User: The target is a type II toxin-antitoxin system RelE/ParE family toxin from Bacteroidota.

Target sequence: MEITVRKSFVKELQKLPSKIQQSVREILDELEQALDLESSGVDYKYMEGQKKGQNYYRIRVGGWRMGVEYKPPVDEQTAAAIVITILSRGDIYKKFPPK

Starting nanobody sequence: EVQLVESGGGVVQPGGSLRLSCAASGFTFSSYDMSWVRQAPGKGPEWVSSIHGSGDLTLYADSVKGRFTISRDNSKNTLYLQMNSLRPEDTALYYCARDSNSGKVGEYDYSSQGTLVTVSS

In silico complex, binder last:
Amino acid sequence: MEITVRKSFVKELQKLPSKIQQSVREILDELEQALDLESSGVDYKYMEGQKKGQNYYRIRVGGWRMGVEYKPPVDEQTAAAIVITILSRGDIYKKFPPK
Amino acid sequence: EVQLVESGGGVVQPGGSLRLSCAASGFTFSSYDMSWVRQAPGKGPEWVSSIHGSGDLTLYADSVKGRFTISRDNSKNTLYLQMNSLRPEDTALYYCARDSNSGKVGEYDYSSQGTLVTVSS
């Protein structure tokens, strides 16, 4: 699928230990090779309490979580994900999705 | 034929700066993630930094974060490493590498021969 990263995510990621940075890279490569989120093999979960028309998930990376917006494949459109943030397990449920 | 040719190594004092360059040819440069790797005398290879093919994602080893900056110019098929606040422990042979498409850390399918960086008073 197509992957886009936000600058805020890159800044947040660079503050984390290099082991987590490398794990994130491996997960992003798995997503890029996958046709959809379900076939990617990543540990994902739908974010509760979001508005109609939003499609936010979190992806587990050790003690951290990546917040993503997912666009499933529709007709001939390739699936896509926008990587928005990476936060601790506790913080992701407080601060993501964005308002 | 895939070729990676690095330059910019040399001798600097502690606290100094160097900029390494890596010229790429024989492949579609923008389609590949690139890495810098270093090897100190008598030690194994140590990953230093990686950059996504687009240039939008950069990763750093803990030992170099805040001091080194990886960048690329896809119009010139060139990879860069700006090294600031150099320390004696940064002394090593530095080489650039093309990351494999497997996405596994430390899997490179091509690498340059390397340029020596010596940080010494």

All structures and binding effects here are computed predictions, not measurements.

The first step is S102T, numbering sequentially along each chain. Should it bind worse than the starting design?

Advisor: Yes, it is predicted to bind worse. The binder's Ser102, in the CDR3 loop, has no consistent contact with the target, and with threonine the complex cannot be modelled reliably, so the contacts don't explain the drop. The start remains the template, meaning the best design so far.

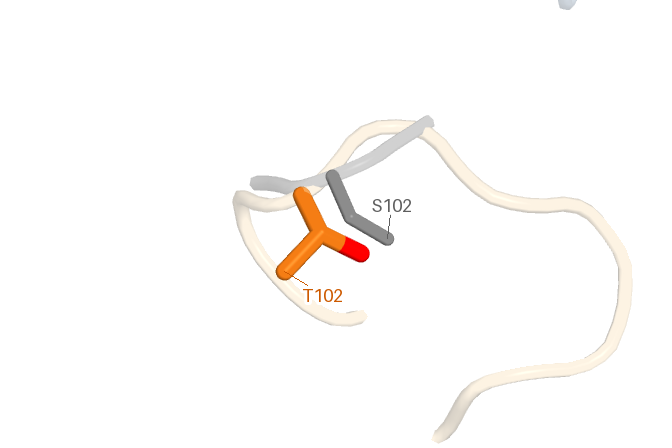
S102T, with the old side chain gray and the new one orange; target residues, blue in close-ups, are too distant to appear here. Dashes in these pictures mark polar contacts in a single prediction; the text goes by what most predictions agree on, which may be fewer bonds.

User: What does D33E do to affinity?

Advisor: It sharply lowers predicted affinity. The binder's Asp33, in CDR1, forms a salt bridge with target Arg25 while lying near the negatively charged target Asp29. Glutamate gives no dependable binding pose. Its extra length may put the charge in a poorer spot between those two.

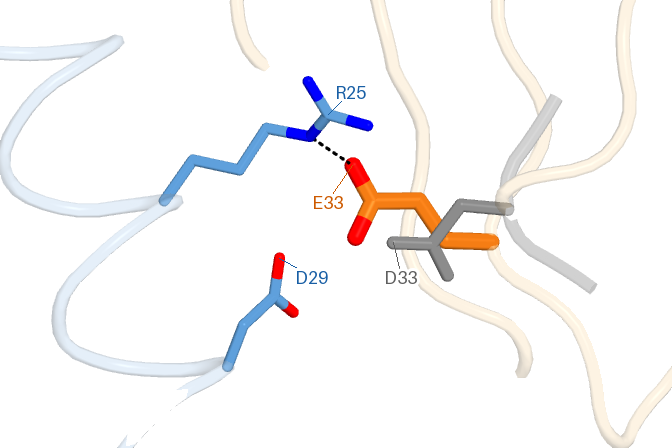
D33E beside target Arg25 and Asp29.

User: How should V105Y rank against the template?

Advisor: Far below it in predicted binding. Val105, in the binder's CDR3, rests against Gln22 and Glu26 on a target helix. The tyrosine variant's placement is uncertain, perhaps because a large ring cannot fit where the compact valine sits.

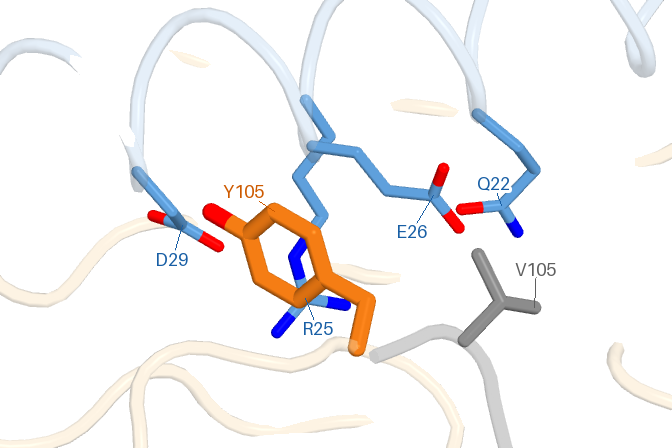
V105Y laid onto the earlier design's pose, with target Gln22, Arg25, Glu26 and Asp29.

User: What is the expected outcome of H52M?

Advisor: Probably diminished binding. The binder's His52, in CDR2, hydrogen-bonds to target Glu32. Methionine's side chain cannot donate such a bond, which may explain the decline, though the variant yields no trustworthy pose to inspect.

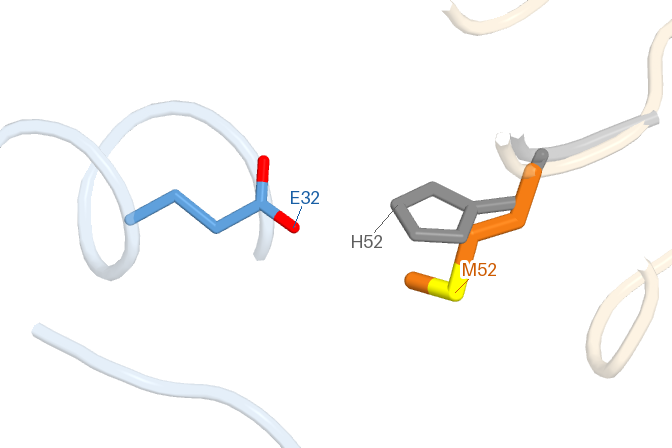
H52M next to target Glu32.

User: What's T58S likely to do to binding?

Advisor: Likely enhance it, and this variant becomes the template. At the end of the binder's CDR2, serine keeps both of threonine's hydrogen bonds to target Gln14, including the backbone one. Next door, binder Leu57 gains packing against target Val10. Removing threonine's methyl group may let this stretch settle closer while preserving the hydroxyl.

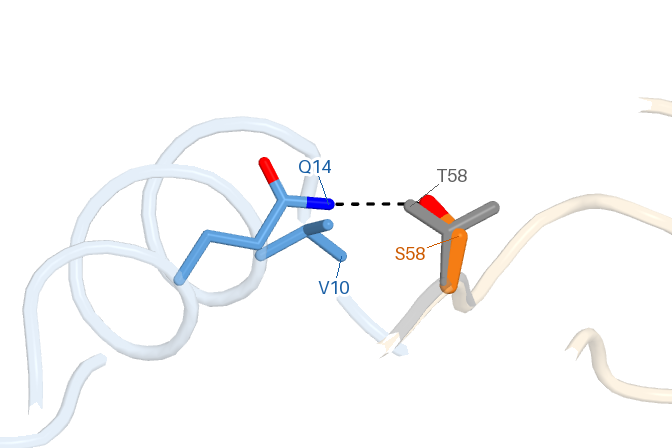
T58S with target Val10 and Gln14.

User: Is binding diminished when H52M is made on this new template?

Advisor: Yes, predicted binding is again diminished, so His52 stays. Methionine only grazes target Val5 and Glu32, replacing histidine's hydrogen bond to Glu32. Binder Leu57 picks up target Phe9, but binder Asp33 loses its salt bridge to target Arg25, and Ser58 loses a hydrogen bond to target Gln14. The histidine seems to help hold its neighbours in register.

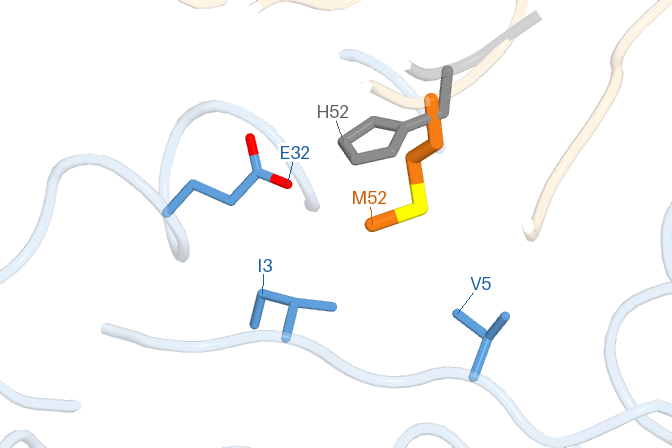
H52M with target Ile3, Val5 and Glu32.

User: Should the D99S variant bind worse than the template?

Advisor: No, it is predicted to bind about the same, and the swap is not kept. Asp99, in the binder's CDR3, forms a salt bridge with target Arg25, whereas serine hardly reaches that residue. This suggests the bridge adds little overall, possibly because binder Asp33 already pairs with the same arginine.

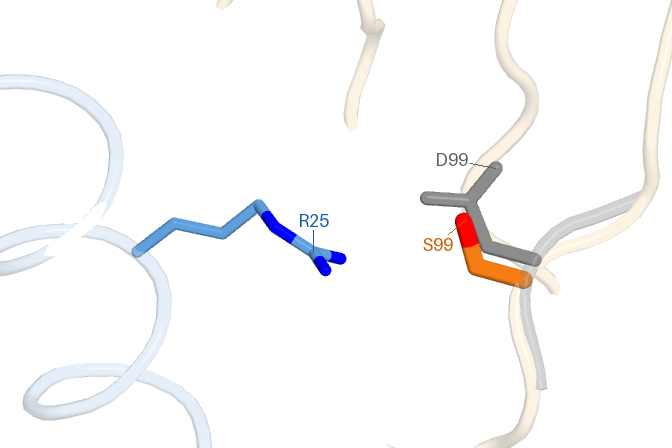
D99S beside target Arg25.

User: What does D99Y do to affinity?

Advisor: It raises predicted affinity, so Tyr99 joins Ser58 in the template. The salt bridge to target Arg25 gives way to packing against it. An aromatic ring suits arginine's long, flat-ended side chain and offers a surface that serine lacks.

Elsewhere, binder Asp56 now touches target Val5, and binder Asp33 is no longer close to the like charge of target Asp29, although Ser58 gives up a hydrogen bond to target Gln14. Some of the gain may come from those shifts.

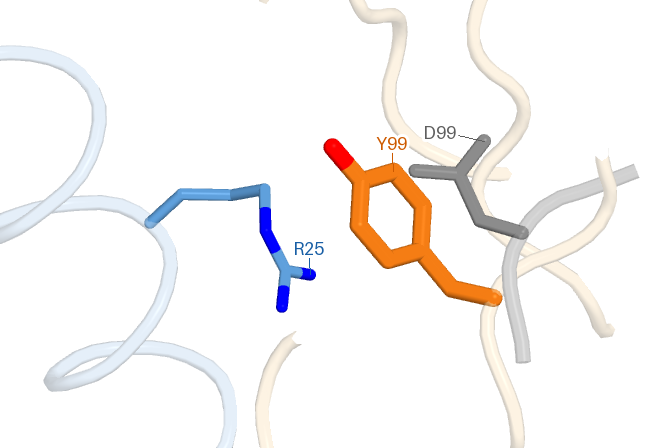
D99Y beside target Arg25.

User: Where should D33N rank against the template?

Advisor: Far below it, by prediction. Binder Asp33's salt bridge with target Arg25 is replaced by a hydrogen bond from asparagine to target Asp29, and binder Tyr99 gains a hydrogen bond to Arg25. These new bonds apparently cannot make up for position 33 letting go of the arginine.

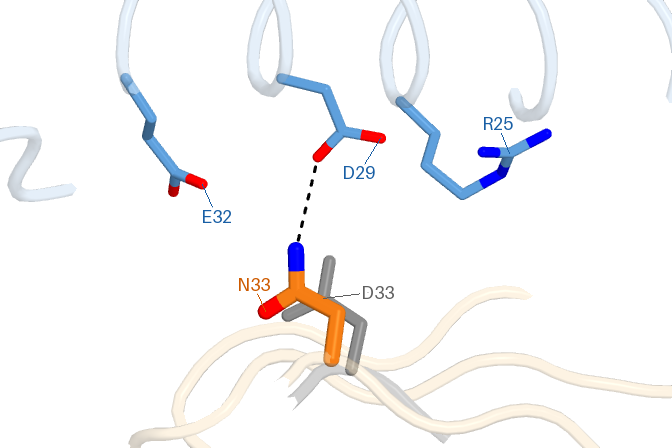
D33N with target Arg25, Asp29 and Glu32.

User: What outcome is expected from L57Q?

Advisor: Probably much weaker binding. Leu57, in the binder's CDR2, lies against target Val10, and the glutamine variant has no reliable pose. A polar amide is plausibly a poor match for this hydrophobic surface, where it would shed water without finding good hydrogen-bond partners.

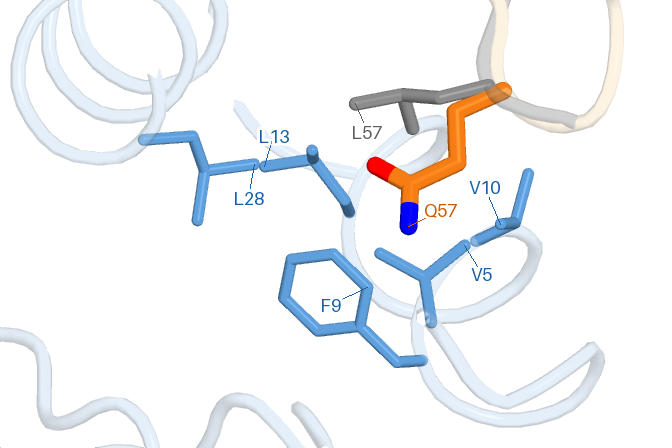
L57Q laid onto the earlier design's pose, with target Val5, Phe9, Val10, Leu13 and Leu28.

User: And what's L57M likely to do?

Advisor: Likely diminish binding greatly. Leucine's contact with target Val10 gives way to an uncertain arrangement of the complex. Since methionine is also nonpolar, hydrophobicity alone seems insufficient, and leucine's branched, less flexible shape may matter.

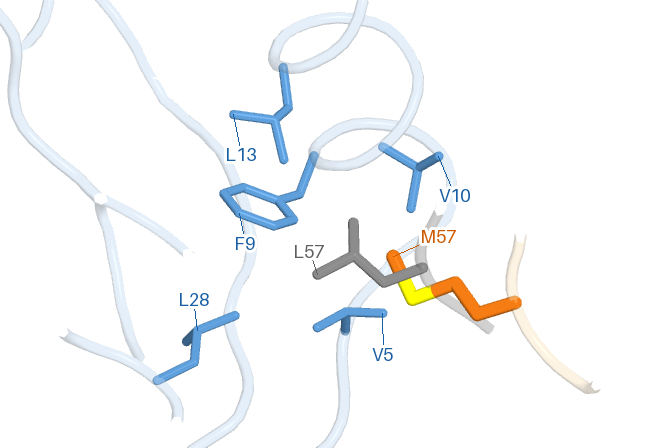
L57M with target Val5, Phe9, Val10, Leu13 and Leu28.

User: Is binding diminished in the L59I variant?

Advisor: Yes, heavily, according to the prediction. The binder's Leu59, on the strand following CDR2, nestles among target Leu13, Gln21 and Arg25. With isoleucine, no convincing pose emerges. The two side chains are the same size, so branching nearer the backbone may be what spoils the fit.

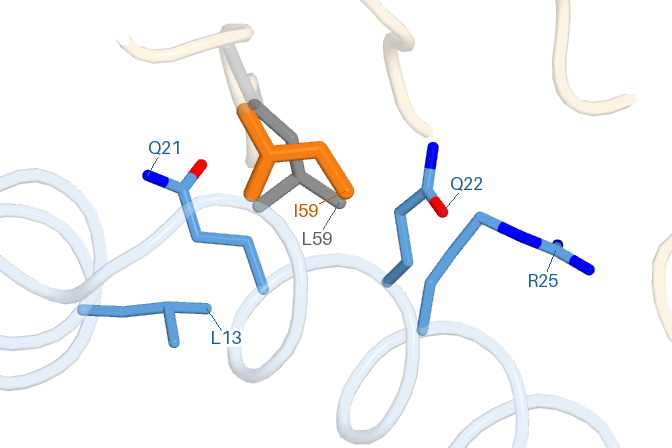
L59I laid onto the earlier design's pose, with target Leu13, Gln21, Gln22 and Arg25.

User: The next step is G55P. Should it bind worse than the template?

Advisor: Yes, it is expected to bind far worse. Neither glycine nor proline makes a lasting target contact at this CDR2 position, but with proline, binder Asp33 again sits near the like charge of target Asp29. The effect is presumably indirect: glycine permits backbone angles that proline forbids, so the loop may be distorted.

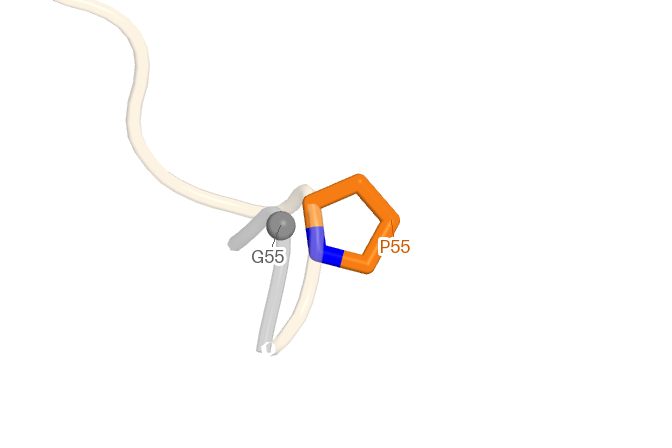
G55P, with no target residue near enough to be drawn.

User: What does L59V do to affinity?

Advisor: It lowers predicted affinity steeply. Leucine's packing against target Leu13, Gln21 and Arg25 has no dependable counterpart in this variant, whose pose is uncertain. Valine is shorter and, like isoleucine, branches next to the backbone, which supports the idea that this site needs leucine's shape.

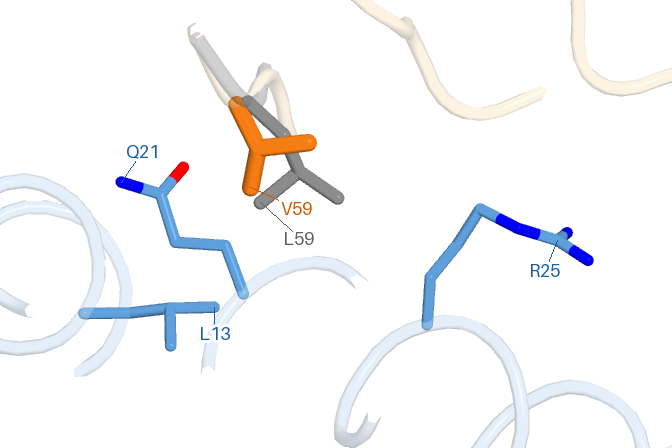
L59V laid onto the earlier design's pose, with target Leu13, Gln21 and Arg25.

User: How should G106V be ranked?

Advisor: Far below the template in computed binding. Gly106, in the binder's CDR3, just brushes target Arg25, Glu26 and Asp29, and the valine variant cannot be placed with confidence. There may be no room for a side chain so near the helix, or the loop may need glycine's flexibility.

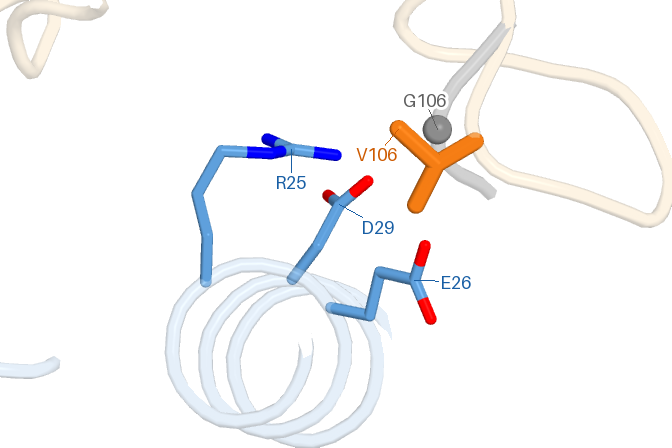
G106V laid onto the earlier design's pose, with target Arg25, Glu26 and Asp29.

User: What is the expected outcome of D33W?

Advisor: Probably improved binding, and Trp33 enters the template alongside Ser58 and Tyr99. In place of aspartate's salt bridge to target Arg25, tryptophan lies against both Arg25 and target Leu28. Binder Leu57 gains contact with target Phe9, while binder Asp56 leaves target Val5.

A negative charge is therefore not required here. Asparagine is neutral too, but the broad indole ring stays engaged with the arginine and reaches a hydrophobic neighbour, which may explain their opposite outcomes.

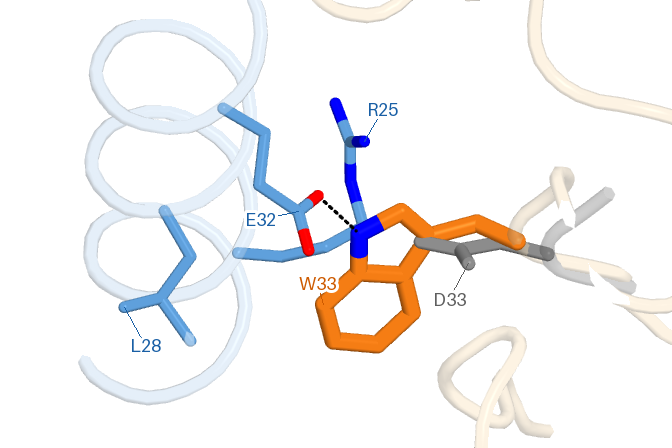
D33W with target Arg25, Leu28 and Glu32.

User: What's W33E likely to do from there?

Advisor: Likely diminish binding, so Trp33 stays. Glutamate still rests on target Arg25, but without a salt bridge, and it loses target Leu28 while bringing a negative charge near target Asp29. Binder His52 also loses its hydrogen bond to target Glu32, and Leu57 its contact with target Phe9. Reduced packing and charge repulsion probably both contribute.

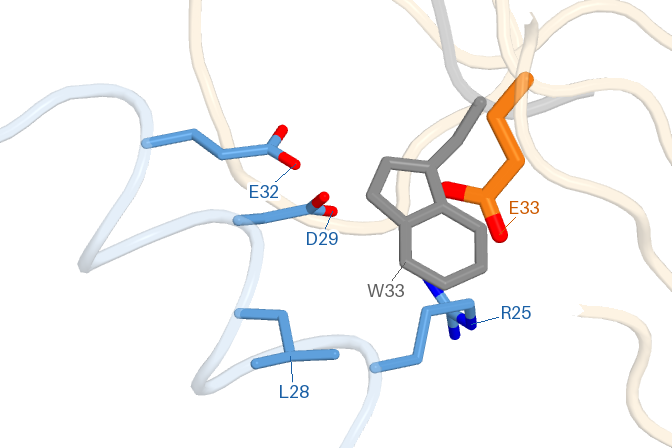
W33E with target Arg25, Leu28, Asp29 and Glu32.

User: Is binding diminished by the L57W swap?

Advisor: Yes, the predicted loss is large. Binder Leu57 covers target Val5, Phe9 and Val10. Tryptophan keeps both valines but trades Phe9 for target Leu28, which binder Trp33 then loses. The two bulky rings may be competing for the same space.

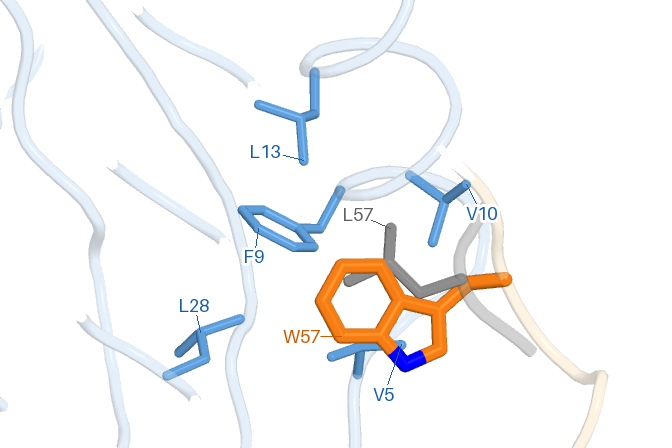
L57W with target Val5, Phe9, Val10, Leu13 and Leu28.

User: Should S102R bind worse than the template?

Advisor: No, predicted binding is about the same, and the template keeps Ser102. Serine and arginine both merely skim target Gln33, so the longer, charged side chain appears to find nothing useful to hold.

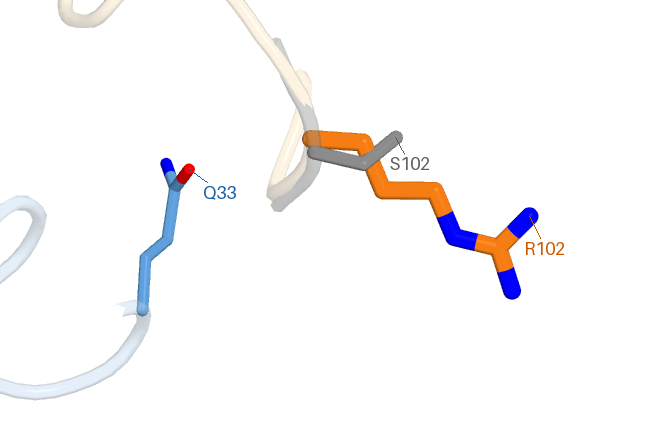
S102R near target Gln33.

User: Which design ranks best overall?

Advisor: The one carrying T58S, D99Y and D33W. It is predicted to bind far better than the start, and its interface is modelled with confidence.

Final sequence: EVQLVESGGGVVQPGGSLRLSCAASGFTFSSYWMSWVRQAPGKGPEWVSSIHGSGDLSLYADSVKGRFTISRDNSKNTLYLQMNSLRPEDTALYYCARYSNSGKVGEYDYSSQGTLVTVSS

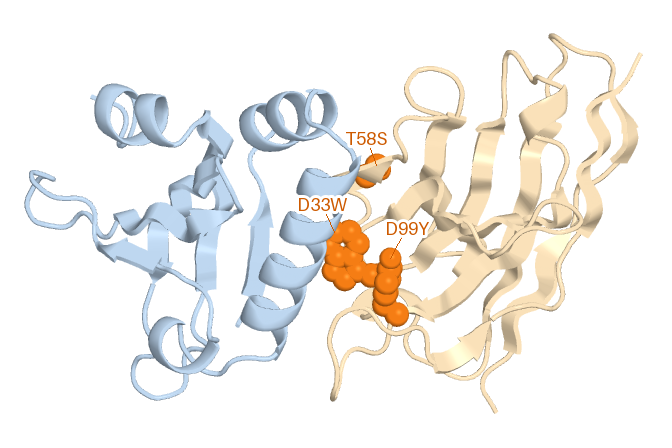
The whole final complex, with the target pale blue, the binder pale orange and the changed side chains Trp33, Ser58 and Tyr99 as orange spheres.

User: What does this target want from a binder?

Advisor: The predictions favor surrounding target Arg25 with packing contacts, using tryptophan at binder position 33, tyrosine at 99 and leucine at 59. Both aromatics outrank the aspartates that form salt bridges there. They also favor leucine at 57 against target Val5, Phe9 and Val10, histidine at 52 to hydrogen-bond with target Glu32, a small serine at 58 beside target Gln14, and a compact valine at 105 against target Glu26 and Asp29.

The binder's framework contributes too, though no swap tests these contacts: Trp47 rests on target Gln22, while Tyr60, Asp62 and Lys65 hydrogen-bond to target Gln21, Ser18 and Leu16, respectively.

The predictions argue against glutamate or asparagine at 33, methionine at 52, tyrosine at 105, and even similar-looking replacements for either leucine. They also favor keeping Gly55 and Gly106 and avoiding threonine at 102, since a position with little target contact can still be costly to change.